Designing an antibody Fv against a DUF6980 family protein

This site on a DUF6980 family protein from Bacteroidota poses a problem of mixed chemistry. Its helices and loops set aromatic and aliphatic side chains among acids and bases, so a binder must cover greasy surface without leaving buried polar groups unpaired. None of these binders has been made or assayed: structures and outcomes alike are computed.

Target: MDLKTFKKLYKRFNQFPLSKQEWEAPEYEKYQEALHDDNDCGDWYLKQKIKEAGIHYKRFCCLSMAYRLVEDKLRNIEGNVDRIMTYNKGHKTFGIPIHDGGASYIKIAYCPWCGKDLSGYPVPVARCASGSV

Starting design: VH: EVQLQESGPSLVKPSQTLSLTCSVTGDKVSKNHWSWIRKFPGNKLEYMGYIKKKGDAYYHPSLKSRISITRDTSKNQYYLQLNSVTTEDTATYYCASLFKFVWGAGTTVTVSS VL: DIVLTQSPATLSVTPGDSVSLSCRASQSVFEFLHWYQQKSHESPRLLIKYAQQEASGIPSRFSGSGSGTDFTLSINSVETEDFGMYFCQQFFLKKFTFGGGTKLEIK

In silico complex, binder last:
């Protein structure tokens, strides 16, 4: 499925709840196939979800880093979900949280996914409420 | 109506290759994505991999060195090959459609000397 | 990799009780979570796809809810035929995992 078509189907199906007519539409199955199995469609979907959370994904070193730093904003559920990546704005450092009930973390110098040198790397900042990312 | 049926040996010796066939009716194997899933003793399910409608396959990383999923569009079948089996590969094996959520009945394979 | 944690591992109930089964994902899978029932000697049966869409031919007492990381399968007024294993499964961006299952058994 080309990306232009996928984006149109996203606008159609990224609304909840969907009617039973929309759940049963042949286009829904094709949309789900493309989302999960087409690299361009899947990557665009994740970028779009990050963008809807108020985060500019292009300022991150890679999509994996962007997703891990903003996954709290993508979760709309009370819960004690352990993050695997954090960014400290005061020190401008990336780290792996130590889940000891505090804000402790192990500093990292390189992205675990793409290998980018993180020294001085700016983290995109949404001016939306609450998010430190 | 899509139906899937697994076939193959019920007993395989350690170090041999496990070979299973999934026969598809009610759909063309070339027009969908098809998967293999297994259930271990103790009710644990493991996703093994799938073959895409384009013919290329994706495998779970833990199995990647010894798994192969292929198809034959003229027979409307797809296949699992699992090399160098051990007793830990004893399981019920299912073929399934990836996006239609249809499963075969399953076939139990025991790996034993 | 994405881990699906189901709780409780075993749920003992009397027919007629209403119950909820939990599935929690280690990272967001959005709505791409599915629920299956598996009885002894049977293949898995799809109950709910995409978190909340009822599969064709399932009883209306089954419903799904949640998105992101926290998902629930609800059974309103359990019947004797409902006892068995329940699995959640996700497929998101080529990642496939199953939960460890919840056994629904008679009290």
């Amino acid at each position: 499925m080309d990306l232009k078509t996928f984006k149109k189907l996203y606008k159609r199906f990224n609304q909840f709840p969907l009617s039973k007519q929309e759940w049963e539409a042949p286009e829904y199955e094709k949309y789900q196939e493309a989302l999960h199995d087409d690299n361009d469609c899947g990557d665009w979907y994740l970028k779009q979800k990050i963008k809807e959370a108020g985060i500019h994904y292009k300022r991150f070193c890679c999509l994996s880093m962007a997703y891990r730093l903003v996954e709290d904003k993508l979760r709309n559920i009370e819960g004690n979900v352990d993050r695997i990546m954090t960014y400290n704005k005061g020190h401008k450092t990336f780290g792996i949280p130590i889940h000891d009930g505090g804000a402790s973390y192990i500093k990292i110098a390189y992205c675990p996914w793409c290998g980018k040198d993180l020294s001085g790397y700016p983290v995109p900042v949404a001016r939306c409420a609450s998010g430190s990312v | 109506e899509v139906q899937l049926q697994e076939s193959g040996p019920s007993l395989v010796k350690p170090s041999q290759t496990l070979s299973l066939t999934c026969s598809v009716t009610g759909d063309k194997v070339s027009k969908n994505h098809w998967s293999w899933i297994r259930k271990f003793p103790g009710n644990k399910l493991e996703y093994m991999g799938y073959i895409k409608k384009k013919g290329d396959a994706y495998y779970h990383p833990s199995l990647k060195s010894r798994i192969s999923i292929t198809r034959d569009t003229s027979k409307n079948q797809y296949y699992l090959q699992l090399n160098s089996v051990t007793t830990e590969d004893t399981a019920t094996y299912y073929c399934a459609s990836l996006f239609k959520f249809v499963w075969g009945a399953g076939t139990t394979v025991t790996v034993s000397s | 990799d994405i881990v699906l944690t189901q709780s409780p591992a075993t749920l003992s109930v009397t027919p007629g009780d209403s119950v909820s089964l939990s599935c929690r994902a280690s990272q967001s899978v959005f709505e791409f979570l599915h629920w299956y029932q598996q009885k002894s000697h049977e293949s898995p049966r799809l109950l709910i796809k995409y978190a909340q869409q009822e599969a064709s031919g399932i009883p209306s007492r089954f419903s799904g809810s949640g998105s992101g990381t926290d998902f629930t399968l609800s059974i309103n007024s359990v019947e004797t035929e409902d006892f068995g294993m329940y699995f959640c499964q996700q497929f998101f961006l080529k990642k496939f995992t199953f939960g460890g299952g919840t056994k629904l058994e008679i009290k």

Numbering runs sequentially along each chain and follows no antibody scheme. Each round mutates the baseline, the best design so far.

Round 1. What do heavy-chain Y50F and light-chain L93I do? Result: The pair comes out behind in the prediction and is dropped. Without its hydroxyl, heavy-chain position 50 in CDR-H2 loses a hydrogen bond to target D37. In CDR-L3, leucine rests against target G42, whereas isoleucine finds no steady partner. Either loss could be responsible.

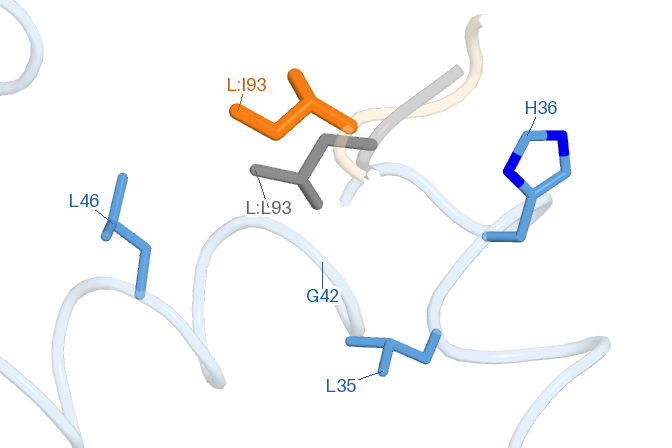
Light-chain L93I near target L35, H36, G42 and L46, with the old side chain gray, the new one orange and target residues blue. The close-ups each come from a single predicted structure, whose polar contacts are dashed; a bond that most other predictions lack is treated as absent in the text.

Round 2. How do heavy-chain K100Y and light-chain L93T fare? Result: They are expected to reduce affinity greatly, so the baseline stands. They remove a CDR-H3 lysine that pairs with target E29 and the leucine lying on target G42. The variant cannot be placed reliably, leaving its new contacts unknown.

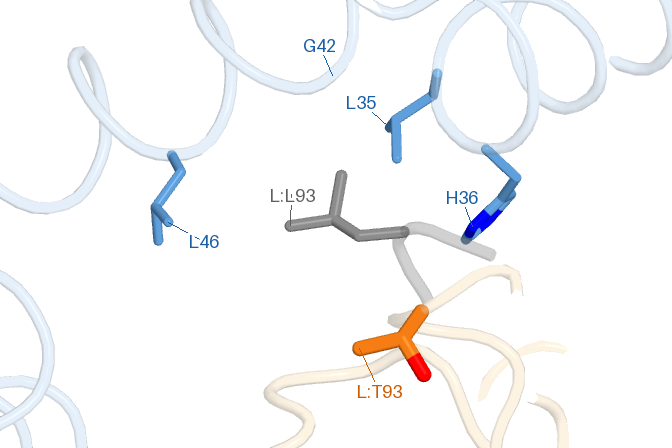
Light-chain L93T, laid onto the baseline pose, near target L35, H36, G42 and L46.

Round 3. What about heavy-chain L98I with light-chain L93R? Result: This variant comes out ahead in the prediction and becomes the baseline. The arginine keeps contact with target G42, hydrogen-bonds to its backbone and forms a salt bridge with target D43. It also makes a backbone hydrogen bond to target H36, while light-chain F91 loses one. Reaching the acid plausibly helps, though heavy-chain position 98, without steady contact before or after, could contribute indirectly.

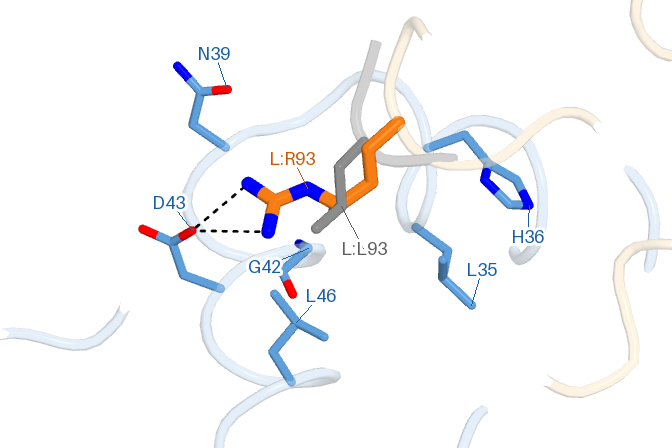
Light-chain L93R beside target H36, N39, G42 and D43.

Round 4. What follows from heavy-chain F99Q and light-chain Q27D? Result: The design falls far behind in the prediction and is discarded. The CDR-H3 phenylalanine lies across target Q32, E33 and H36, and glutamine holds none of them. The CDR-L1 aspartate forms salt bridges with target R68 and R75 but sits near target E71, another acid. Lost packing and repulsion may outweigh the new pairings.

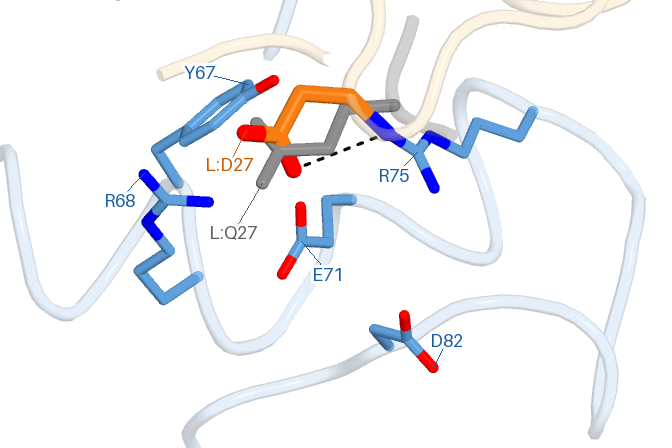
Light-chain Q27D among target Y67, R68, E71 and R75.

Round 5. How do light-chain Q53M and F91L compare with the baseline? Result: Predicted affinity is about unchanged, and neither is kept. In CDR-L2, methionine retains contact with target W23 and adds target L18. In CDR-L3, leucine exchanges the ring's packing against target H36 for a backbone hydrogen bond. Gains and losses may cancel.

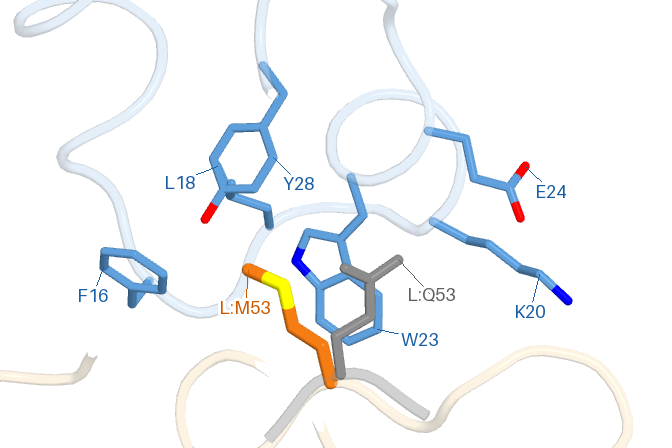
Light-chain Q53M near target F16, L18, W23 and Y28.

Round 6. What happens with heavy-chain F99M and light-chain E31V? Result: They are expected to reduce affinity and are set aside. Methionine still meets target E33 and H36 but misses Q32, while valine, like the glutamate it replaces, touches target F16. A flexible chain may cover this helix less well than a ring, although removing the glutamate could also matter.

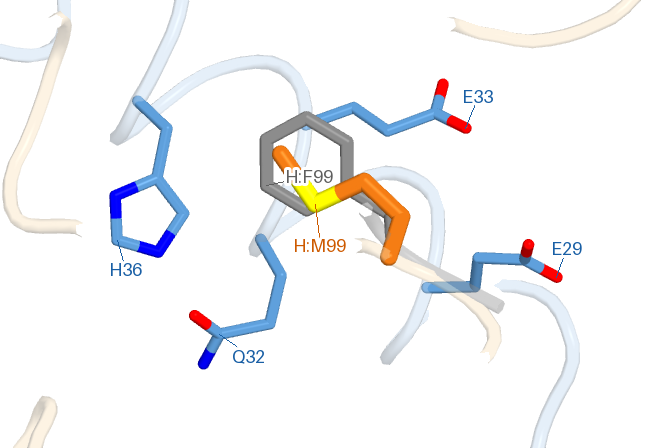
Heavy-chain F99M beside target E29, Q32, E33 and H36.

Round 7. Where do light-chain E31A and R93S leave the design? Result: It lands far behind in the prediction, and the baseline stays. No dependable bound structure emerges. The old side chains contact target F16 and target H36, G42 and D43, respectively, and the replacements are probably too short to do the same work.

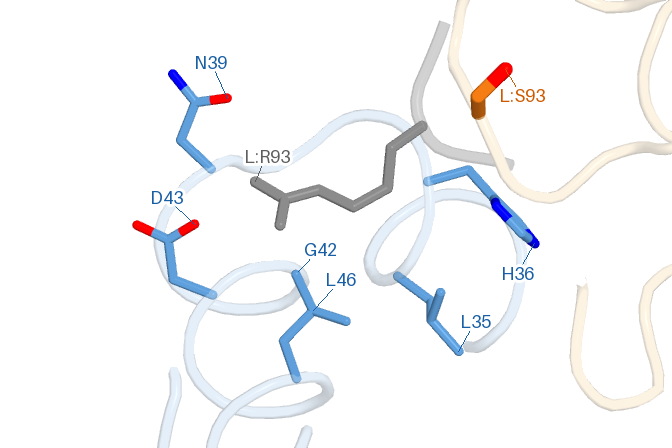
Light-chain R93S, laid onto the baseline pose, near target H36, G42 and D43.

Round 8. What do heavy-chain K52S and light-chain F32H bring? Result: They are expected to enhance affinity, and both are carried forward. In CDR-L1, histidine preserves phenylalanine's contacts with target L35, H36 and Y45 and adds a hydrogen bond to that tyrosine, as does neighboring light-chain E31. Serine gives up a salt bridge to target D37. A polar ring seems to suit this partly polar patch, but the two mutations cannot be separated.

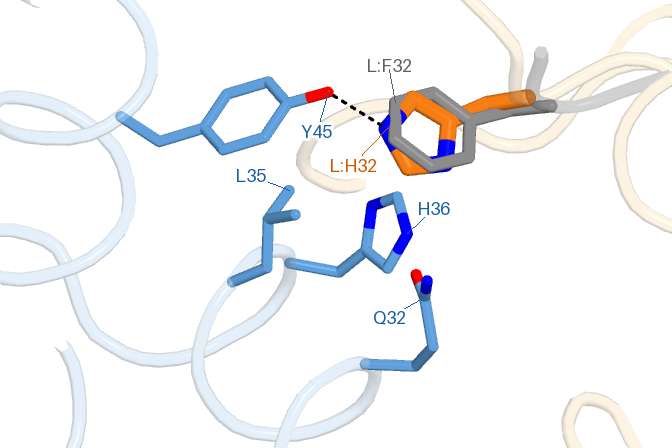
Light-chain F32H among target Q32, L35, H36 and Y45.

Round 9. How does the design respond to heavy-chain F99S and light-chain Y50F? Result: A large drop in affinity is expected, so neither is retained. Light-chain position 50 sits against target Y28 and Q32 with or without its hydroxyl. Serine loses all the heavy-chain ring's contacts with target E29, Q32, E33 and H36, making it the likelier cause.

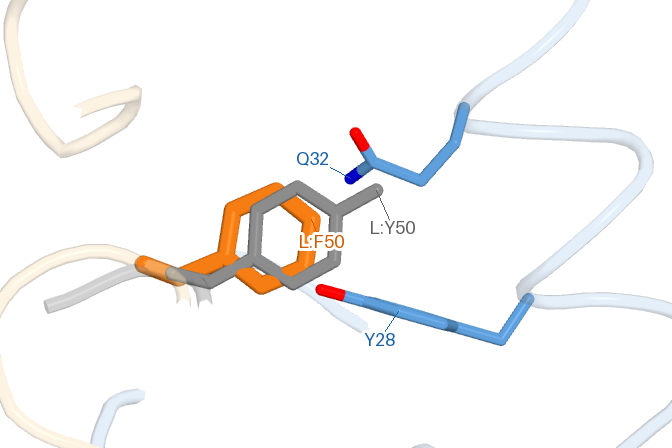
Light-chain Y50F beside target Y28 and Q32.

Round 10. What comes of light-chain E31V and F92S? Result: The pair comes out far behind in the prediction and is dropped. Valine still touches target F16 but cannot reproduce glutamate's hydrogen bond to target Y45 or salt bridge to target K49. Serine loses the CDR-L3 ring's hold on target L35 and Y45. Light-chain H32 also parts from that tyrosine, suggesting that a whole network around it unravels.

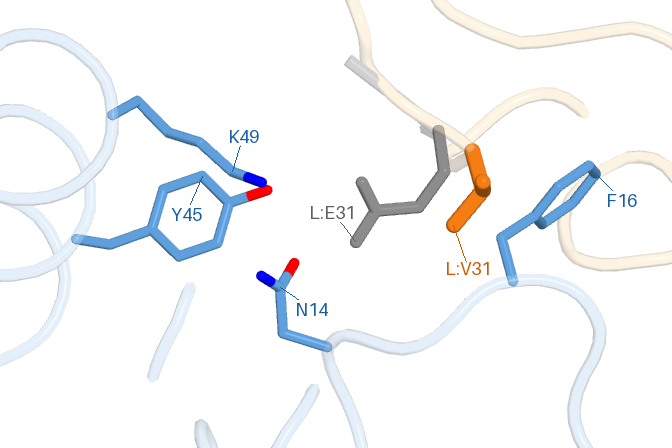
Light-chain E31V near target N14, F16, Y45 and K49.

Round 11. What about heavy-chain F99K with light-chain F30L? Result: They are expected to reduce affinity sharply, and the baseline holds. Two rings go at once, one covering the helix from target E29 to H36, the other touching target Y45, L46, K49 and Y67. Lost aromatic packing is a reasonable guess, but the modelled complex is too uncertain to show new contacts.

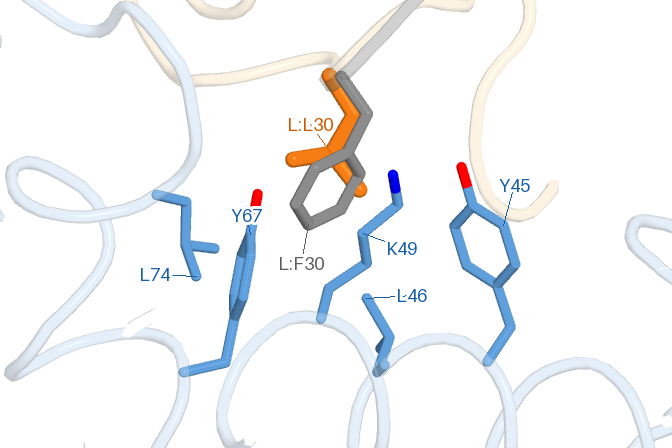
Light-chain F30L with target Y45, L46, K49 and Y67.

Round 12. How do heavy-chain H33Y and light-chain Q52Y fare? Result: Together they come out ahead in the prediction and join the baseline. The CDR-H1 tyrosine keeps histidine's contact with target E33 and hydrogen bond to target D37, and now also leans on the latter. In CDR-L2, glutamine only grazes target F16 and P17, whereas tyrosine settles against both and target W23, and hydrogen-bonds to the backbone of target L18. Both tyrosines may help by combining a broad ring with a polar tip.

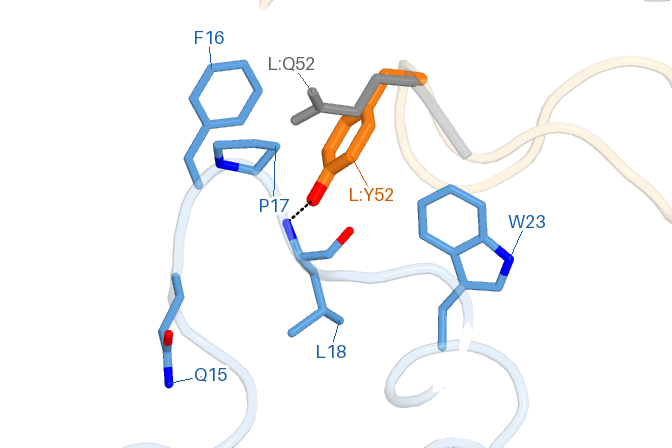
Light-chain Q52Y beside target F16, P17, L18 and W23.

Round 13. What do light-chain H32Q and K49Q do? Result: The variant draws level in the prediction and is not adopted. Light-chain Q32 hydrogen-bonds to target Q32 and H36, perhaps making up for histidine's lost contacts with target L35 and Y45. Light-chain position 49, in the framework, only brushes the target as either residue.

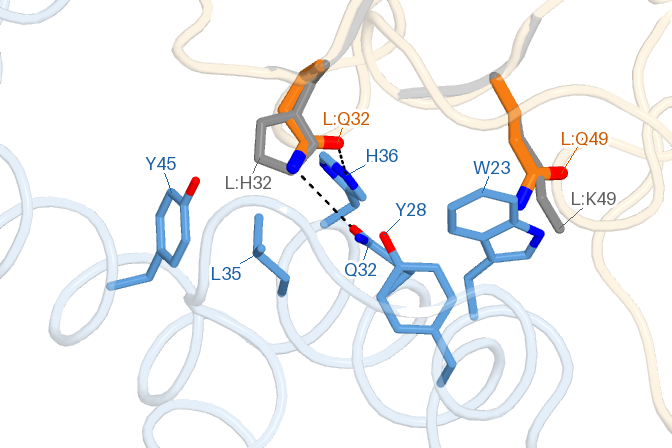
Light-chain H32Q and K49Q with target W23, Y28, Q32, H36 and Y45.

Round 14. What follows from heavy-chain Y33Q and light-chain F30L? Result: These mutations are expected to reduce affinity and are left out. Glutamine scarcely reaches target D37, losing tyrosine's packing and hydrogen bond. Leucine meets target Y45 and L74 instead of L46, K49 and Y67, and heavy-chain F99 slips off target E29 and Q32. The two replaced rings may help seat the wider interface.

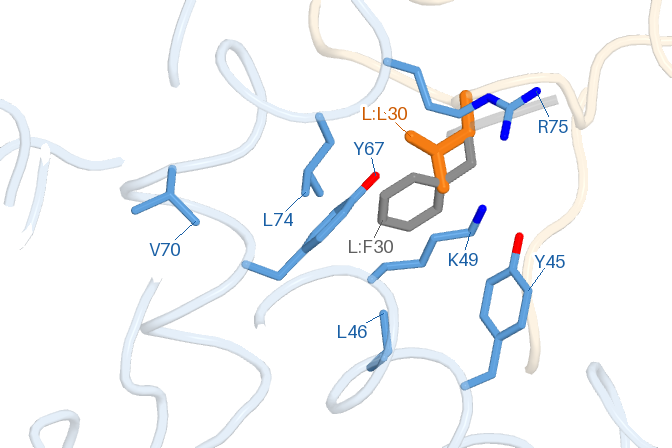
Light-chain F30L among target Y45, L46, K49, Y67 and L74.

Round 15. What happens with light-chain E54F and R93Y? Result: Expected affinity hardly moves, and the baseline is kept. Phenylalanine lies against target W23, as glutamate does. Tyrosine preserves arginine's contacts with target G42 and D43, replacing the salt bridge with a hydrogen bond. This suggests that reach and a hydrogen-bond donor matter more here than positive charge.

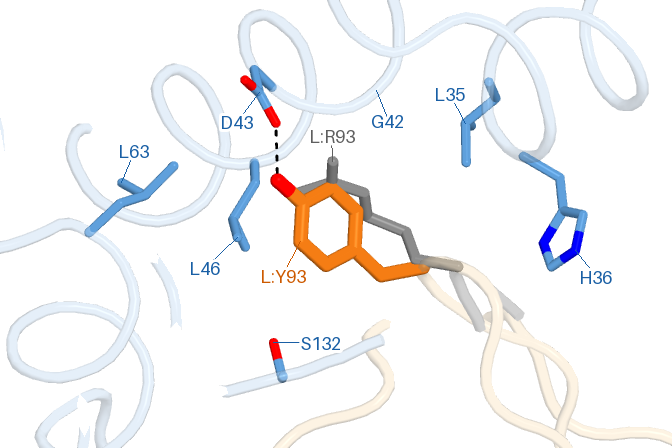
Light-chain R93Y near target H36, G42, D43 and L46.

The best design is that of round 12, which comes out far ahead of the start in the prediction and has a confidently modelled interface. It carries heavy-chain H33Y, K52S and L98I and light-chain F32H, Q52Y and L93R.

Final design: VH: EVQLQESGPSLVKPSQTLSLTCSVTGDKVSKNYWSWIRKFPGNKLEYMGYISKKGDAYYHPSLKSRISITRDTSKNQYYLQLNSVTTEDTATYYCASIFKFVWGAGTTVTVSS VL: DIVLTQSPATLSVTPGDSVSLSCRASQSVFEHLHWYQQKSHESPRLLIKYAYQEASGIPSRFSGSGSGTDFTLSINSVETEDFGMYFCQQFFRKKFTFGGGTKLEIK

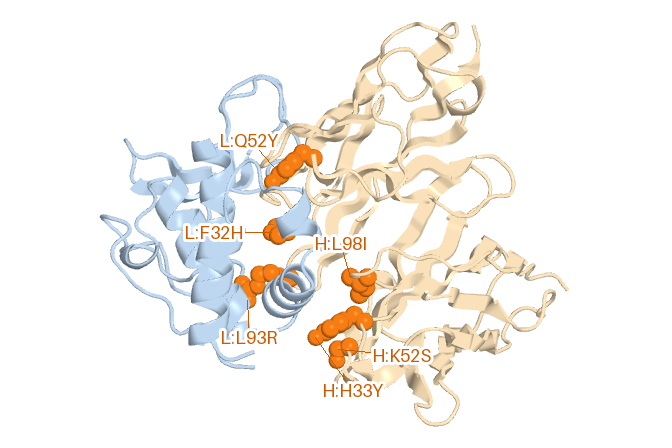
The final complex, with the target pale blue, the binder pale orange and side chains that differ from the start as orange spheres.

What does this target want from a binder? Because the mutations come in pairs, each preference is an inference. The predictions favor aromatic packing from heavy-chain F99 on the helix bearing target E33 and H36, and from light-chain F30 and F92 around target Y45, L46 and Y67. They favor rings that also hydrogen-bond at heavy-chain 33, facing target D37, and light-chain 52, facing the loop at target F16 to L18. Light-chain 32 suits a polar side chain such as histidine or glutamine, light-chain 31 a glutamate near target Y45 and K49, and light-chain 93 a long donor, arginine or tyrosine, that reaches target D43.

The predictions argue against giving up those three phenylalanines, putting short or beta-branched residues at light-chain 31 or 93, or removing the polar groups that heavy-chain Y50 and K100 offer to target acids. New salt bridges should not be expected to make up for lost aromatic packing.